Q: The target is a HigA family addiction module antidote protein from Ferrovibrio, possibly a single domain of it: MLPIHPGILLERAIFARGSDPEHFIREAHIPRKLLRQVLAGERPISSGLAMRLGRILGTSPWVWIAFQERFDKAF

The starting antibody Fv, with heavy and light chains each numbered sequentially, is: VH: EVKLQESGGGLVQPGGSLKLSCATSGFSSYGYIDYWVRQTPEKRLEWVAYIDPDEGDTYYPDTVKGRFTISRDNAKNTLYLQMSRLKSEDTAMYYCARFNFLSGSSYWGQGTTVTVSS VL: DIVLTQSPSSLSASLGDTITITCHASQNIIDTLSWYQQKPGNIPKLLIYKASSLQTGVPSRFSGSGSGTGFTLTISSLQPEDIATYYCQQIDADSITFGGGTKLEIK

Co-folded model of the target and the binder:
Amino acid sequence: MLPIHPGILLERAIFARGSDPEHFIREAHIPRKLLRQVLAGERPISSGLAMRLGRILGTSPWVWIAFQERFDKAF
Amino acid sequence: EVKLQESGGGLVQPGGSLKLSCATSGFSSYGYIDYWVRQTPEKRLEWVAYIDPDEGDTYYPDTVKGRFTISRDNAKNTLYLQMSRLKSEDTAMYYCARFNFLSGSSYWGQGTTVTVSS
Amino acid sequence: DIVLTQSPSSLSASLGDTITITCHASQNIIDTLSWYQQKPGNIPKLLIYKASSLQTGVPSRFSGSGSGTGFTLTISSLQPEDIATYYCQQIDADSITFGGGTKLEIK
């Protein structure tokens, strides 16, 4: 099974919290263009971004790093 | 195995400058960070610079912000710490360090001593 | 910046004892807490990462627990080679901070 792009997994996590991507982008202390690129599957999740996402979403940042590595290895 | 080796330490007068180098085994891994940390004579550990390996953004604590600059040269596999306007409280053993989030591996060099004294 | 408050600052214990060291984060850091051991004359050595994951080669008498803001390092069955200073460390997207250290002596 091919791994899912981390941006799709991020979108799912945003919806699971009862939010939506545009609201999340406005509320995060992260450059908006960067987040849009990640959500669109056009940009990888860096180690720094993974740590910020983990804190904002209340999940271990290691999850995002692992998702990105699994995706990168498949392609 | 990651190997880190610092160089460039020494005795410097207050207000002086010094550039530390850290030879690394490369900058190719995703999921890690590189940073500089110092250990004071009182044995306190304090980070002094961090560089995001993916985006190249740099971060500093307020105690050194504007005085210290971290950089890297990917072609030479070397991490740098440029220190300026040095103060006596900058006296410490300086280490370069790497943490890999995927493996949980932590690597520290052997350190290089910086002494700021008249 | 995230402040890590480590306690106690020093500790004296007997061989075979079980001891605990605590680290409190000023903000929720979820699980990005590591524990380091520094023996005299050596560089710091990673013991525990991700709050509770034991680094390869570290004896199982070392364990870590906690999440959010409160974290604990436990050392059971103290051995002579455990004489060291112990530090907690957190890594955030834009800062890396350390606790003040706990010096362990064995009487």

A: Every structure and outcome here is a computed prediction, and no binding has been measured.

Q: What does Y to T at heavy position 50, in CDR-H2, do?

A: It is inferior to the starting design by the score. Heavy Y50 only grazes target G48 and M51, yet with threonine the complex cannot be placed reliably. The ring may fill space or support neighbouring loops in a way that a small side chain cannot.

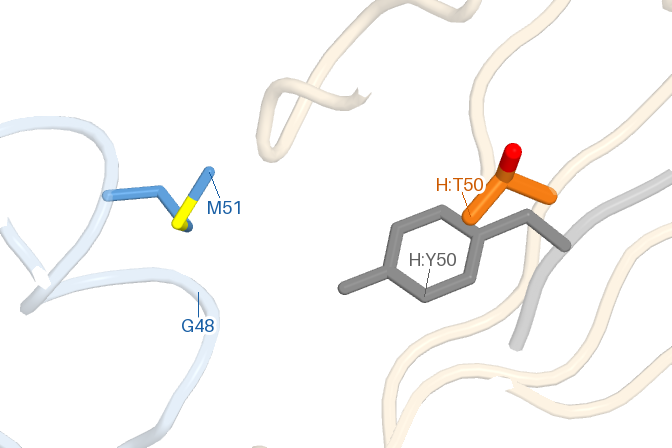
Heavy Y to T at position 50 beside target G48 and M51, with the old side chain gray, the new one orange and target residues blue. Here and below, any dashes link polar atoms that lie close in one sampled model; some don't hold up in repeat predictions, and the text doesn't count them.

Q: What about F to K at heavy position 99 with L to I at heavy position 102, both in CDR-H3?

A: By the score, this pair is far inferior. Heavy F99 lies against target W62, and heavy L102 against target I65 and E69; the mutant has no dependable pose. Putting a charge beside tryptophan in place of a ring is a plausible cost, but isoleucine's different branching could also matter.

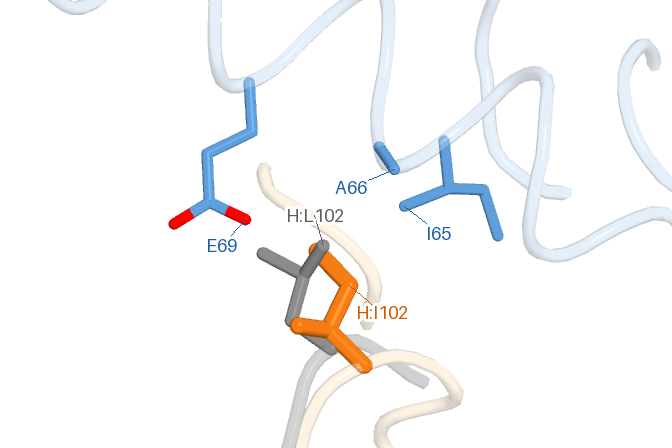
Heavy L to I at position 102, with target I65, A66 and E69.

Q: And D to S at heavy position 54, in CDR-H2, with A to E at light position 93, in CDR-L3?

A: The result is inferior by the score. Heavy D54 touches target S46 and hydrogen bonds to the backbone of target S47, while light A93 sits against target M51 and R52. The new arrangement is uncertain. Serine might lose the bond, or glutamate might crowd a spot suited to alanine, despite the arginine nearby.

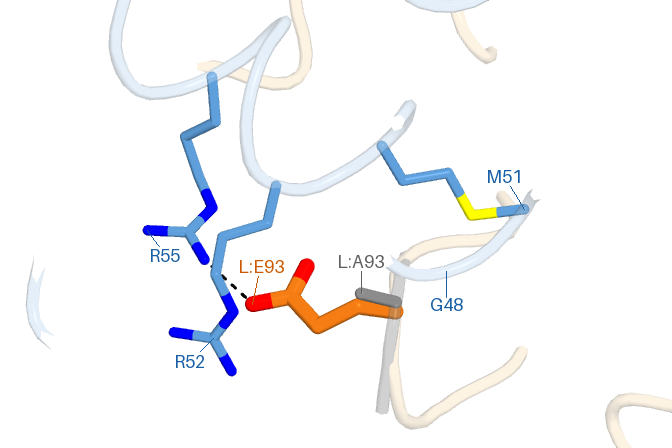
Light A to E at position 93, with target G48, M51, R52 and R55.

Q: How does the light chain take D to Y at position 31, in CDR-L1, and I to L at position 91, in CDR-L3?

A: The design comes out far inferior by the score. Light D31 hydrogen bonds to target S60, and light I91 rests on target M51. No trustworthy pose emerges for the mutant. A bulky ring could disrupt that polar contact, though its effect cannot be separated from leucine's.

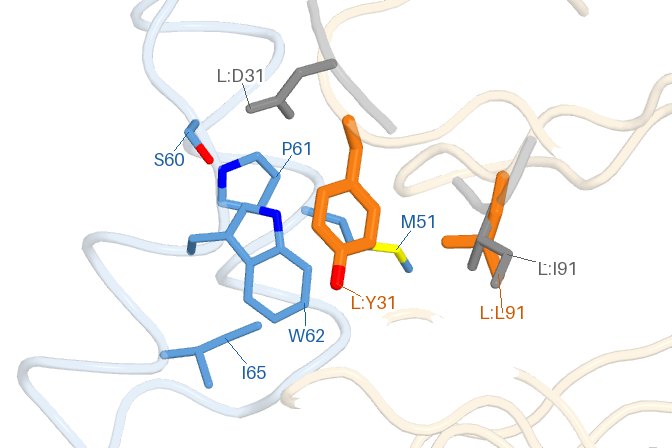
Light D to Y at position 31 and I to L at position 91, with target M51, S60, P61, W62 and I65.

Q: What comes of Y to F at heavy position 30, in CDR-H1, with E to Y at heavy position 55, in CDR-H2?

A: The score is about level, so the starting design remains the running best. The ring at heavy 30 moves from target Q68 to P44. Heavy 55 gives up a salt bridge with target R43 and contact with S46 to lie against target L34, and heavy Y32 gains a backbone hydrogen bond to target S47. The gains may offset the losses.

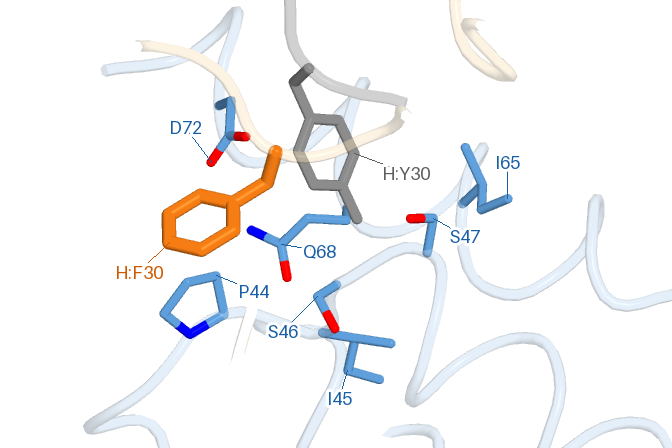
Heavy Y to F at position 30, with target P44, S46, S47, Q68 and D72.

Q: Does D to Y at heavy position 52, in CDR-H2, change anything?

A: It is roughly even by the score and is not kept. The aspartate skims target S46 and G48, whereas the larger tyrosine settles against target S47 and G48. Heavy Y30 reaches target I65 and heavy D54 gains a hydrogen bond to target S47, but heavy F101, light I30 and light I91 lose contact with target S47, G54 and M51, respectively. Contact seems merely redistributed.

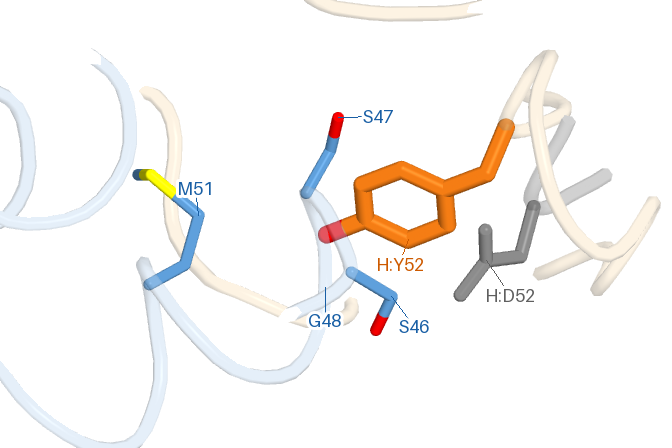
Heavy D to Y at position 52, with target S46, S47, G48 and M51.

Q: How about F to S at heavy position 101, in CDR-H3, with I to V at light position 30, in CDR-L1?

A: The score marks this one as inferior. Heavy F101 spans target S47, M51, W62 and I65, and light I30 covers target G54, G58 and T59. Both replacements are smaller, and the docking becomes unclear. Losing the ring from a mostly hydrophobic patch is the likelier cause, though valine may contribute.

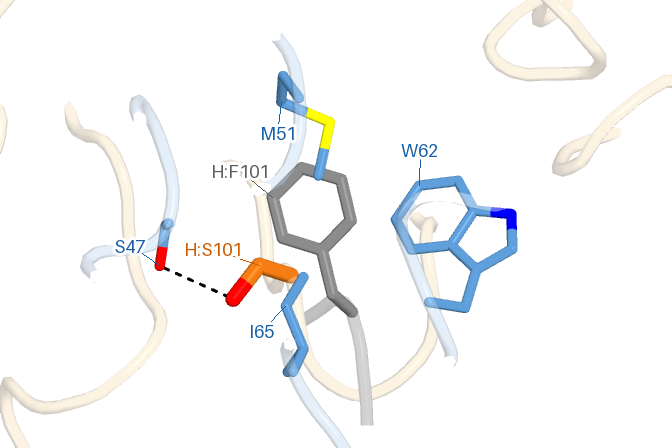
Heavy F to S at position 101, with target S47, M51, W62 and I65.

Q: What follows from Y to H at heavy position 32, in CDR-H1, and E to R at heavy position 55?

A: The score hardly moves, and neither mutation is retained. Histidine brushes target S47 just as tyrosine does. Heavy R55 leaves target R43 and S46 for P31 and L34. Even a charge reversal is tolerated in this pair, which again suggests that the glutamate's salt bridge is dispensable.

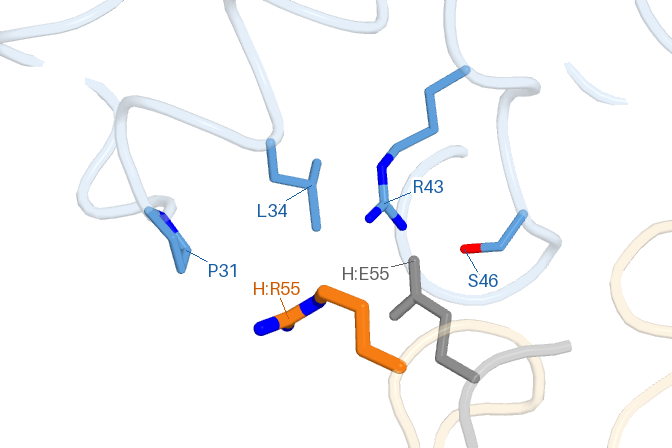
Heavy E to R at position 55, with target P31, L34, R43 and S46.

Q: And Y to A at heavy position 59, in CDR-H2, with I to V at light position 91?

A: Together they are inferior by the score. Heavy Y59 has only a glancing contact with target R52, and light I91 meets target M51. With both shortened, the model finds no convincing placement. Either mutation could leave a gap along this target helix.

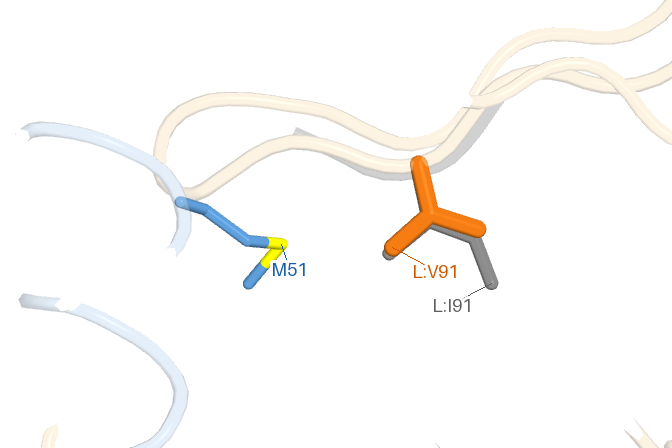
Light I to V at position 91, with target M51.

Q: What does D to N at light position 92, in CDR-L3, do alone?

A: It is comparable by the score, leaving the running best unchanged. Neutral asparagine loses the salt bridge with target R55 and only skirts that residue and M51. Meanwhile heavy Y32 gains a backbone hydrogen bond to target S47, heavy P53 meets target G48, and heavy D54 trades packing on target S46 for a hydrogen bond. These shifts may compensate.

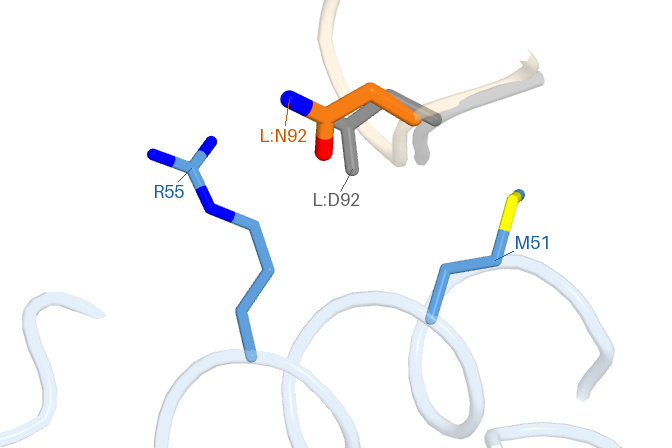
Light D to N at position 92, with target M51 and R55.

Q: What about Y to R at heavy position 50 with I to M at light position 91?

A: This design is superior by the score and becomes the running best, carrying both mutations forward. The local contacts do not explain it, since both new side chains only graze target M51. Elsewhere, heavy Y30 and Y32 gain hydrogen bonds involving backbone with target S47, while heavy D54 loses packing on target S46 and heavy L102 on target I65. The two flexible side chains may let CDR-H1 seat better.

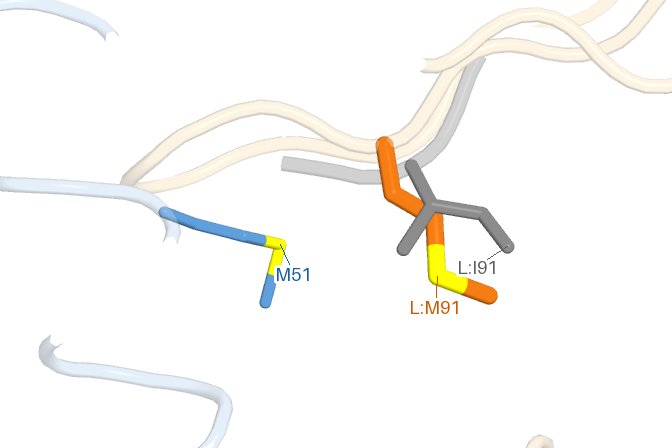
Light I to M at position 91, with target M51.

Q: From that design, how does I to P at heavy position 33, in CDR-H1, fare?

A: It falls far, to a much inferior score. Heavy I33 nestles against target S47 and M51, and the proline variant has no reliable pose. Proline shortens the hydrophobic reach, removes a backbone NH and restricts the chain, any of which could disturb the loop.

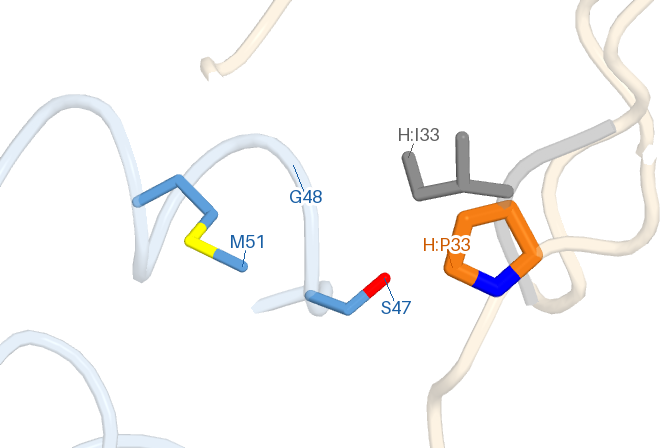
Heavy I to P at position 33, with target S47, G48 and M51.

Q: And G to F at heavy position 31, in the same loop?

A: The score rates it superior, so it joins the running best. Glycine scarcely reaches target S47, whereas phenylalanine lies against target I65 and Q68. Heavy P53 also meets target S46, and light D31 gains contact with target W62 as light Y49 loses it. The ring probably helps by covering helix surface that glycine leaves open.

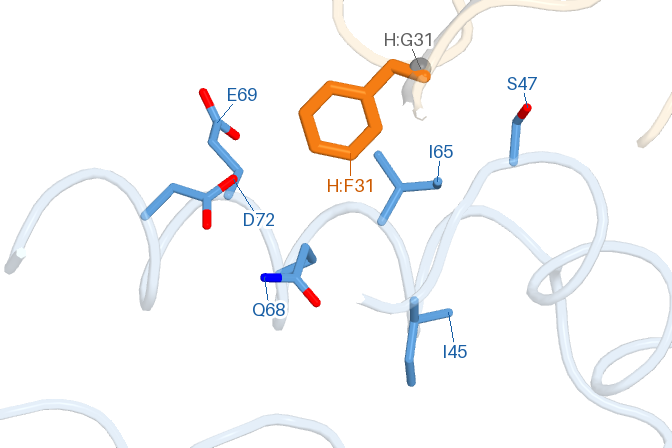
Heavy G to F at position 31, with target S47, I65, Q68, E69 and D72.

Q: What happens with R back to Y at heavy position 50?

A: The two are about equal by the score, and arginine stays. Both touch target M51 lightly, with tyrosine also brushing G48. Heavy P53 shifts from target S46 to G48, heavy E55 reaches target L34, and heavy D57 loses a salt bridge with target R52. This hints that light M91 matters more to the earlier gain, although heavy F31 is now present too.

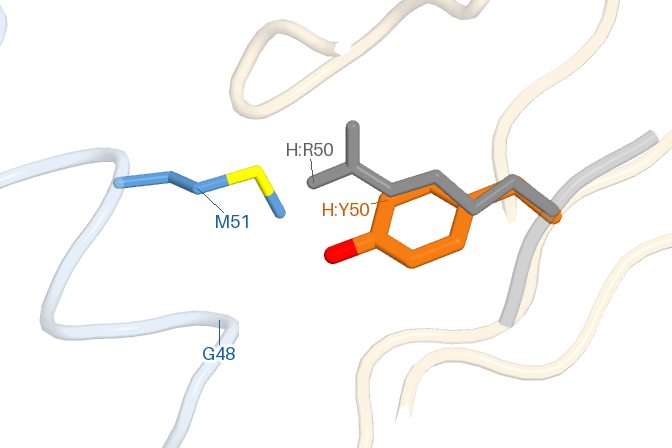
Heavy R to Y at position 50, with target G48 and M51.

Q: How do I to T at heavy position 33 and F to S at heavy position 101 fare together?

A: They are far inferior by the score. Both original residues contact target S47 and M51, and heavy F101 also covers target W62 and I65, with a backbone hydrogen bond to W62. The mutant cannot be placed with confidence. Two small polar side chains probably strip away hydrophobic cover, though their shares are unknown.

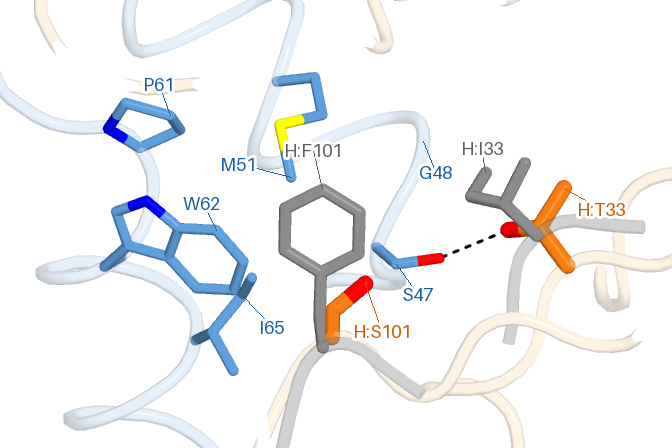
Heavy F to S at position 101 and I to T at position 33, with target S47, M51, W62 and I65.

Q: Which design is best overall?

A: The one with G to F at heavy position 31, Y to R at heavy position 50 and I to M at light position 91. It is far superior to the start by the score, and its predicted interface is moderately confident: VH: EVKLQESGGGLVQPGGSLKLSCATSGFSSYFYIDYWVRQTPEKRLEWVARIDPDEGDTYYPDTVKGRFTISRDNAKNTLYLQMSRLKSEDTAMYYCARFNFLSGSSYWGQGTTVTVSS VL: DIVLTQSPSSLSASLGDTITITCHASQNIIDTLSWYQQKPGNIPKLLIYKASSLQTGVPSRFSGSGSGTGFTLTISSLQPEDIATYYCQQMDADSITFGGGTKLEIK

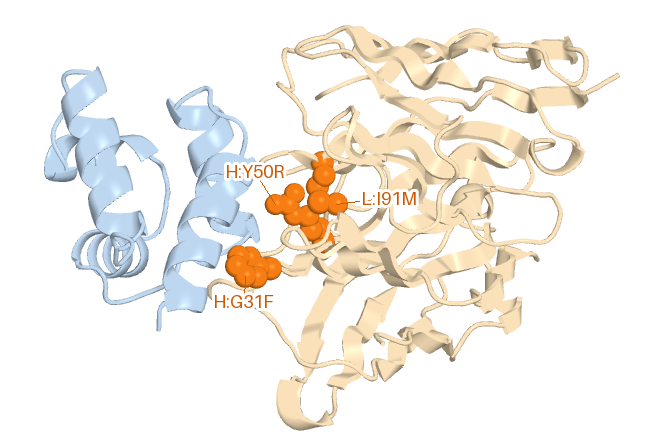
The whole final complex, with the target pale blue, the binder pale orange and side chains that differ from the start as orange spheres.

Q: What does this target want from a binder?

A: The predictions favor hydrophobic cover over target M51, W62 and I65, supplied by heavy I33, F99 and F101 and light M91, plus an aromatic ring at heavy 31 against target I65 and Q68. Heavy Y30 and Y32 add backbone hydrogen bonding with target S47, and heavy 50 does better with a large residue, arginine or tyrosine, than with threonine. Acidic residues face target R43, R52 and R55, but the salt bridges from heavy E55 and light D92 appear replaceable.

The predictions disfavor proline at heavy 33. Evidence from paired mutations, which is less certain, also argues against making the hydrophobic centre smaller, polar or charged, and against disturbing the hydrogen bonds of heavy D54 and light D31.